Nanobody design against a Perkinsela leucine-rich repeat protein

The site on this leucine-rich repeat protein from Perkinsela sp. CCAP 1560/4 posed a mixed chemical problem. It was mostly loop, with small polar residues and prolines in one part and a tail that set charged side chains beside hydrophobic ones in another. A binder had to cover the greasy surfaces while providing for the polar groups next to them. All structures and binding changes described here are a computer model's predictions, not observations.

Target sequence: MVVDGLPATMKDLRLSNNQFIGEISLESLPERLQYLDIANNQLSGAICLTSLPPALIQLFLEGNHFEGSLDLTQLPTTLQSIQLCDNIFSGTIDLGHLPPTVSHLSASNNNLSGTLRVPPSVQFTREGNTKLTLEFMPEKELF

Starting nanobody: DVQLVESGGGLVQPGGSLRLSCAASESFITGYLMAWYRQGPGEQRELVAVIYSSGRTKYADSVKGRFTISRDNAKNMVYLLMSNLRPEDTAVYYCNRHDYTPWGQGTQVTVSS

In silico complex, binder last:
Amino acid sequence: MVVDGLPATMKDLRLSNNQFIGEISLESLPERLQYLDIANNQLSGAICLTSLPPALIQLFLEGNHFEGSLDLTQLPTTLQSIQLCDNIFSGTIDLGHLPPTVSHLSASNNNLSGTLRVPPSVQFTREGNTKLTLEFMPEKELF
Amino acid sequence: DVQLVESGGGLVQPGGSLRLSCAASESFITGYLMAWYRQGPGEQRELVAVIYSSGRTKYADSVKGRFTISRDNAKNMVYLLMSNLRPEDTAVYYCNRHDYTPWGQGTQVTVSS
């Protein structure tokens, strides 16, 4: 699937609930893109999250056949909501570098594994990752 | 994304009691430090009570002995039982996970003579 012909002024790309197949590169998306929804297709392969559009607010990738590991350490500082559930992502995941703007991250029904520290700033969902163990961050002593 | 709804506020006479409730989204409270805050007219939001994931609690000096925070992780609920209320307890009360930024609408508690 090729997305490199899109208008440079595009802010909203919604291709959800189709039957698109193959791999997709998110590196060629318009720099002004704020909303990306490619949910519920048959997209496959690995996906790179380290070169997302710098104005991106919402990233919806759920309900595809995406695989491979996730690097969440270089997300745009505008990002608020991330939906990755219902794919075949694997490996470990690091939530320690999320932008302060991120309040919701769904990763349910993947093949994630290892021990994961979840910061209290993020509502994280992970049900259906049977090899994933949560480790909560040390609680602050208040008062 | 707001993950909870506060309720149970109202108008009460000095010395009265109220029980505030905080209904949270699934998986929002288990494992996390939860807290009640309040904001009086023209004031900044202040921390009132905390409950750790272990069930251990701590309170601001101004409410110690009068307020009791509790949690029910299975029902995704946090509570604040307020007793012996005073006019200075008048505020909008907010529940949240500590360090989580989206806030609910809060619930108004008014203690009037």

Residues are numbered sequentially along each chain, without an antibody numbering scheme. Each round mutated the current lead, initially the starting nanobody, and was compared with it.

Round 1 changed L to T at position 33, in CDR1. The binder bearing this mutation was predicted to outperform the current lead. The leucine had rested against target E139 and L142, with a backbone hydrogen bond to E139. Threonine gave up the packing but hydrogen-bonded to E139 through its side chain, while binder Y52 lost a bond to the backbone of target K140. A small hydroxyl group probably suited the neighboring carboxylate better than a hydrocarbon did. T33 was carried forward.

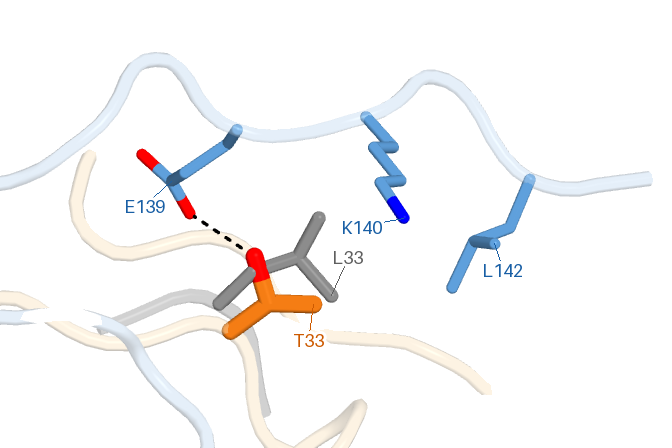
L to T at position 33 beside target E139, K140 and L142, with the old side chain gray, the new one orange and target residues blue. Throughout, dashed lines are the polar contacts of just the one model drawn; a bond that most other predictions lack is treated as absent in the text.

Round 2 changed R to L at position 97, in CDR3. Predicted binding fell far below that of the current lead, and the model could not place the variant reliably. The arginine had lain against target P120 and hydrogen-bonded to Q123 and the backbone of P120 and V122. Leucine has no side-chain donors, so it presumably left those groups without a partner.

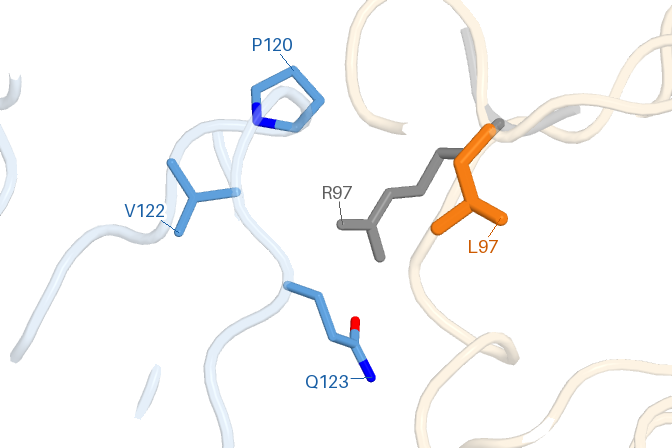
R to L at position 97, overlaid on the earlier pose near target P120, V122 and Q123.

Round 3 combined F to Y at position 28, R to K at position 56 and Y to K at position 100. Together they pushed predicted binding sharply downward and left no trustworthy pose. In the lead, F28 touched target Q123, R56 formed a salt bridge with target E141, and Y100 lay over target S103 and S121, bonding to the S103 backbone. Losing the ring at position 100 was the most drastic change chemically, but the three effects could not be separated.

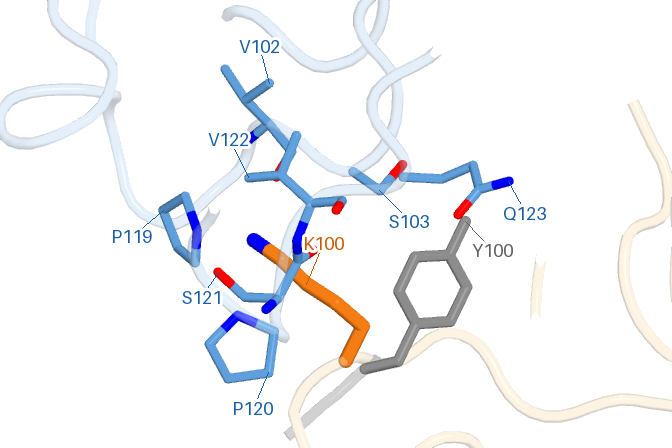
Y to K at position 100, overlaid on the earlier pose near target S103, S121 and Q123.

Round 4 combined T to V at position 30, Y to F at position 32 and D to E at position 99. The target was predicted to associate more readily with this variant than with the current lead. Position 30 only grazed target F136 with either residue. F32 kept the tyrosine's contacts with target P120 and F136 and also reached V118, a nonpolar patch plausibly suited to a ring without a hydroxyl. The longer E99 kept the P120 contact and the salt bridge to target K140, and now also lay against that lysine. Binder S25 and S27 gained hydrogen bonds to target Q123 as binder E26 lost one. No single mutation could take the credit, and all three were kept.

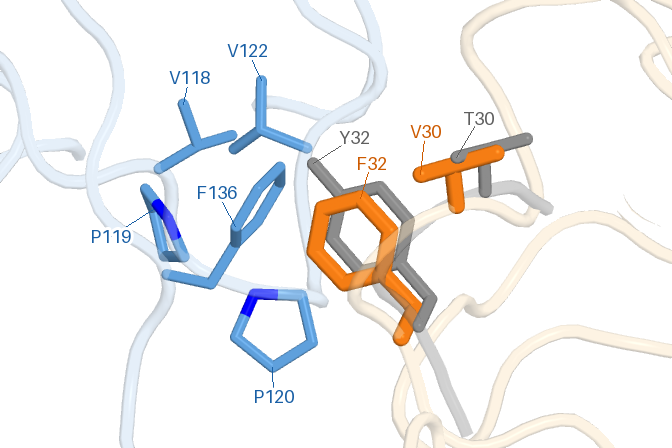
Y to F at position 32 and T to V at position 30, near target V118, P120 and F136.

Round 5 changed K to F at position 58, in CDR2. In the model, this binder badly underperformed the current lead and had no dependable placement. The lysine had formed a salt bridge with target E141, hydrogen-bonded to the L142 backbone and leaned on F143. A phenyl ring could in principle pack there, but it could replace neither polar interaction.

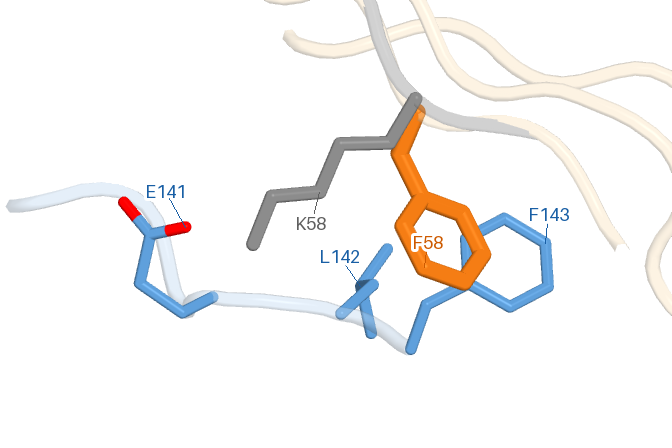
K to F at position 58, overlaid on the earlier pose near target E141, L142 and F143.

Round 6 combined T to K at position 33, H to F at position 98 and Y to D at position 100. Computed binding trailed the current lead by a wide margin, with no credible pose. T33 had hydrogen-bonded to target E139, and H98 had touched target L142. Y100 had covered target S103, S121 and Q123 and bonded to H104. Lysine might have crowded the threonine's space, or aspartate might have left the tyrosine's surface bare, but the round isolated neither these effects nor that of F98.

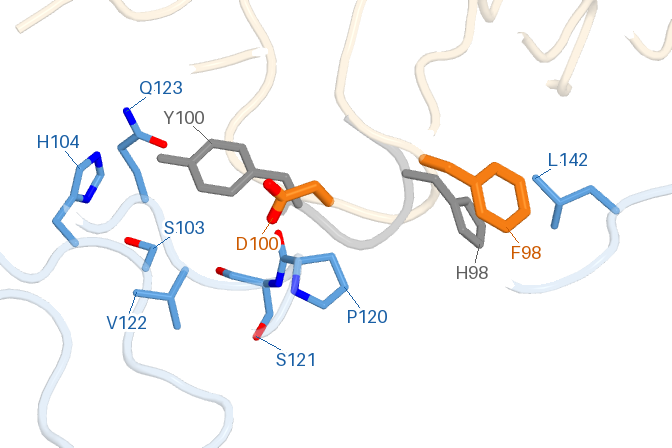
Y to D at position 100 and H to F at position 98, overlaid on the earlier pose near target S103, H104, S121 and L142.

Round 7 repeated R to L at position 97, now on the lead from round 4. It again drove predicted binding steeply down and left the pose unresolved. The mutations gained in round 4 apparently could not make up for the arginine's bonds to target P120, V122 and Q123.

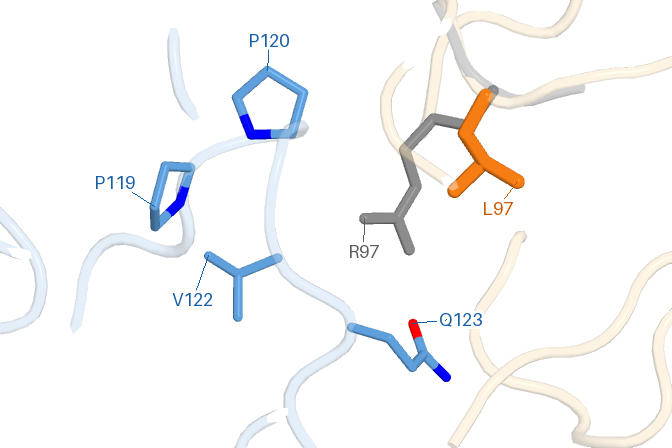
R to L at position 97, overlaid on the earlier pose near target P119, P120, V122 and Q123.

Round 8 changed Y to E at position 59, in CDR2. The variant was expected to associate with the target about as readily as the current lead. Both side chains only brushed target F143, which probably explained why swapping a ring for a charge mattered so little. Binder Y100 lost its contact with target Q123 at no evident cost. The lead kept Y59.

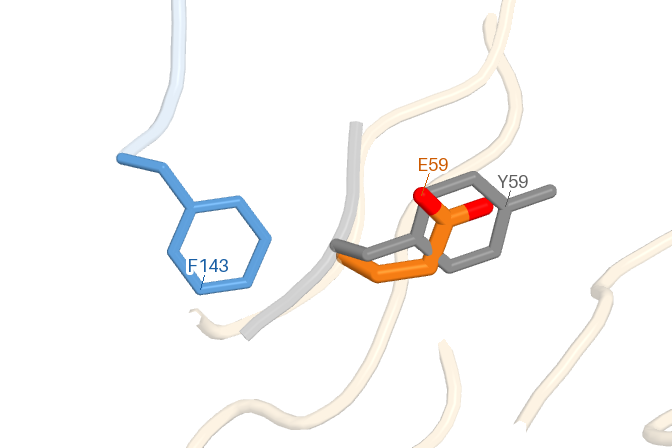
Y to E at position 59, beside target F143.

Round 9 changed T to W at position 101, in CDR3. The resulting binder outperformed the current lead in the prediction. The threonine had made no consistent contact, whereas tryptophan spread across target Q80, T101 and S103 and hydrogen-bonded to the backbone of target T101. Its broad indole, which carries an NH donor, seemed well matched to this polar loop surface. Binder S25 and S27 lost their bonds to target Q123, but the net change was favorable and W101 joined the lead.

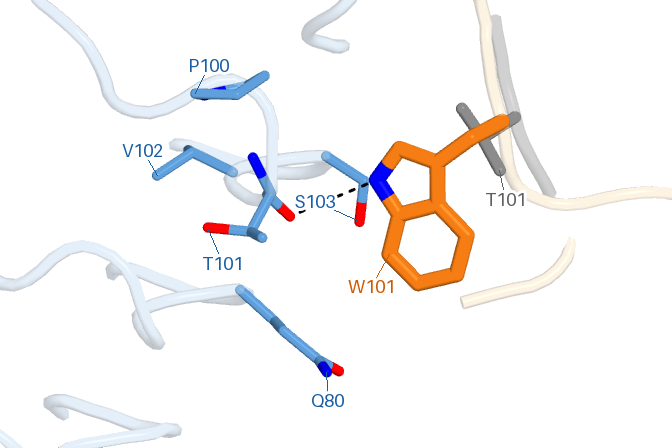
T to W at position 101, near target Q80, T101 and S103.

Round 10 changed K to L at position 58. Modelled binding lagged far behind that of the current lead. Leucine touched target E139 and F143, but the salt bridge to E141 and the bond to the L142 backbone were gone, as was binder Q3's bond to target Q123. Together with round 5, this suggested that hydrophobic contact could not stand in for the lysine's charged amine.

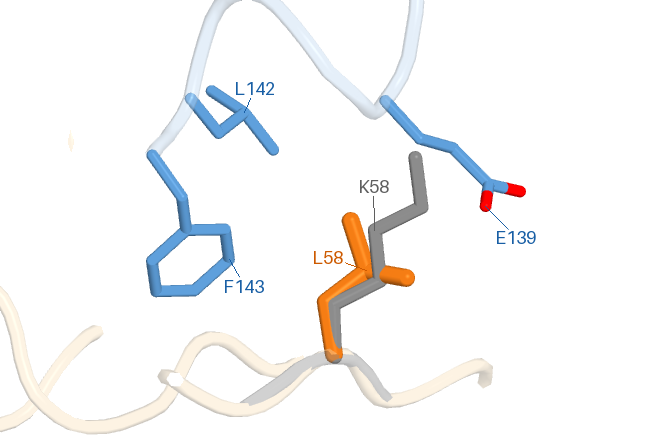
K to L at position 58 near target E139, L142 and F143, with the old binder overlaid on the new pose.

Round 11 changed V to I at position 50, in CDR2. This lowered predicted binding severely, and no reliable pose emerged. The valine had nestled against target L142 and F143. Isoleucine is similarly hydrophobic and only one carbon larger, so a tight fit was a possible cause, though the contacts alone did not explain so large a drop.

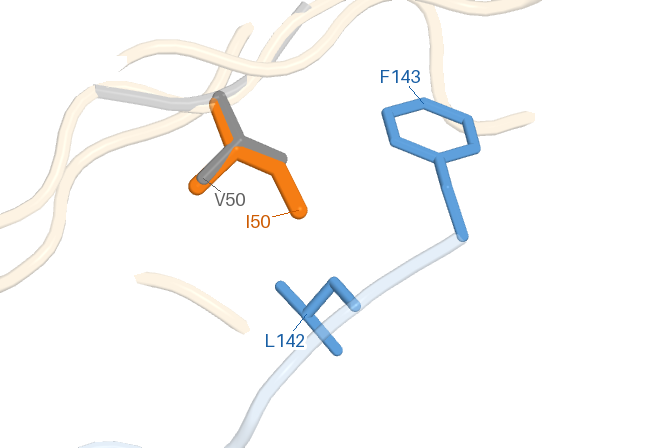
V to I at position 50, overlaid on the earlier pose near target L142 and F143.

Round 12 changed S to H at position 53, also in CDR2. The variant was predicted to associate far less readily than the current lead, and its position on the target was uncertain. Serine had held target E139 through both backbone and side chain. Histidine can also donate a hydrogen bond, but its ring was probably too bulky to preserve that close arrangement.

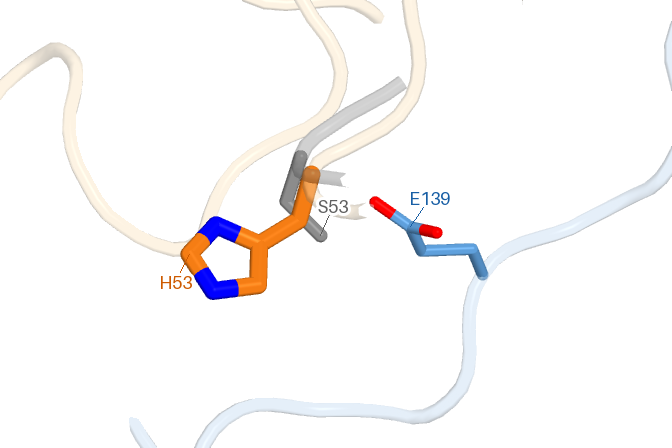
S to H at position 53, beside target E139.

Round 13 combined R to K at position 56, R to Y at position 97 and P to T at position 102. This binder was computed to perform much worse than the current lead and lacked a convincing pose. The mutations touched the salt bridge to target E141, the bonds around target P120 and the proline's contact with target S103, respectively. Given rounds 2 and 7, losing R97 could have been enough, so the other two remained unjudged.

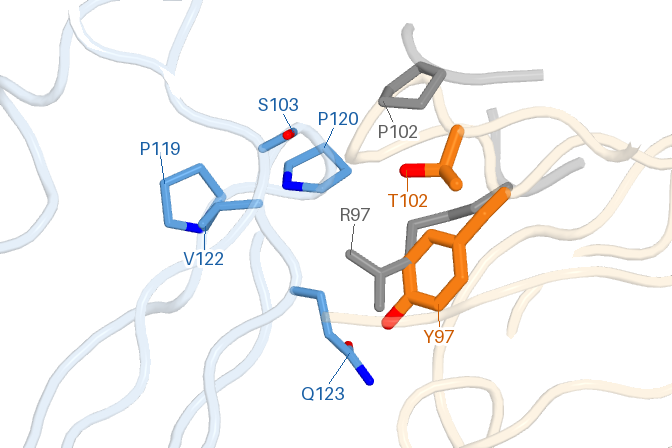
R to Y at position 97 and P to T at position 102, overlaid on the earlier pose near target S103, P120, V122 and Q123.

Round 14 changed R to A at position 97. Predicted binding fell far short of the current lead, again without a settled pose. Alanine is too small to be a likely source of clashes, which pointed to the loss of arginine's reach and its bonds to target P120, V122 and Q123 as the common problem at this position.

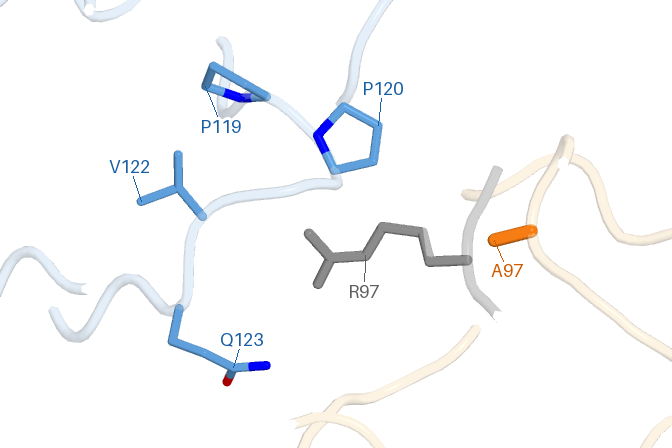
R to A at position 97, near target P120, V122 and Q123.

Round 15 changed W to Y at position 101. The mutation moved predicted binding downward. Tyrosine only skimmed target P100, giving up tryptophan's contacts with target Q80, T101 and S103 and its backbone bond. An aromatic ring alone seemed insufficient without the indole's size and donor placement, and W101 stayed.

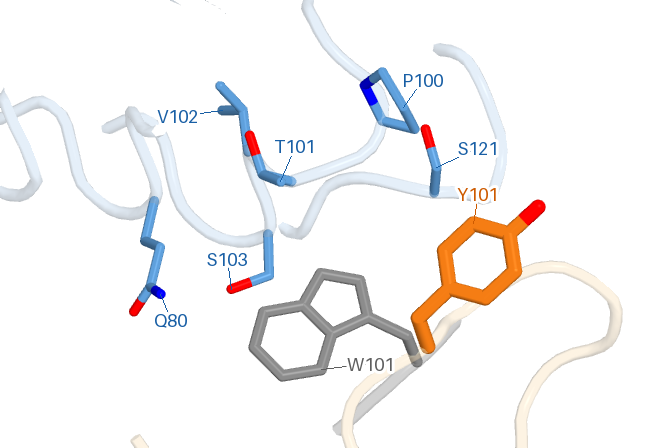
W to Y at position 101, near target Q80, P100, T101 and S103.

The best design overall was the lead from round 9, carrying V30, F32, T33, E99 and W101. It was predicted to bind far better than the starting nanobody, with moderate confidence in the modelled interface.

Final nanobody: DVQLVESGGGLVQPGGSLRLSCAASESFIVGFTMAWYRQGPGEQRELVAVIYSSGRTKYADSVKGRFTISRDNAKNMVYLLMSNLRPEDTAVYYCNRHEYWPWGQGTQVTVSS

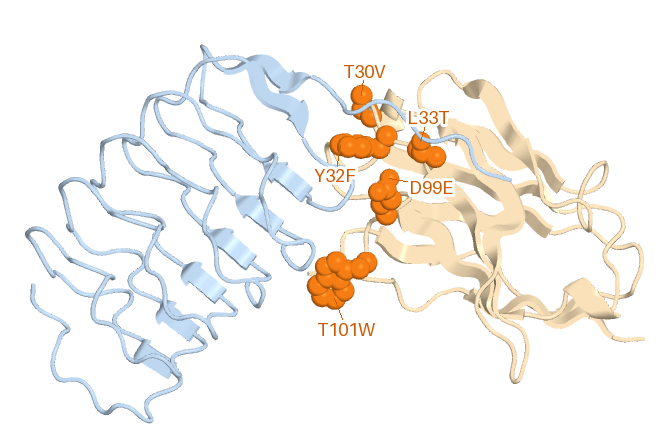
The whole final complex, with the target pale blue, the binder pale orange and side chains that differ from the start shown as orange spheres.

The predictions favored a binder that met the target's polar groups with well-placed donors. That meant arginine at position 97 for target Q123 and the P120 and V122 backbone, and lysine at 58 for target E141 and the L142 backbone. Target E139 was best served by small hydroxyl residues, threonine at 33 and serine at 53. For packing, the model preferred valine at 50 against target L142 and F143, and tryptophan at 101 across target Q80, T101 and S103.

Phenylalanine at 32 on target P120 and F136, and glutamate at 99 beside target K140, were supported only as a group with V30. Binder F28, R56, H98, Y100 and P102 also made contacts but were never tested singly, while peripheral position 59 tolerated a charge. The changes to avoid, according to the predictions, were hydrophobic replacements at 58 or 97, extra bulk at 50 or 53, and a smaller side chain at 101.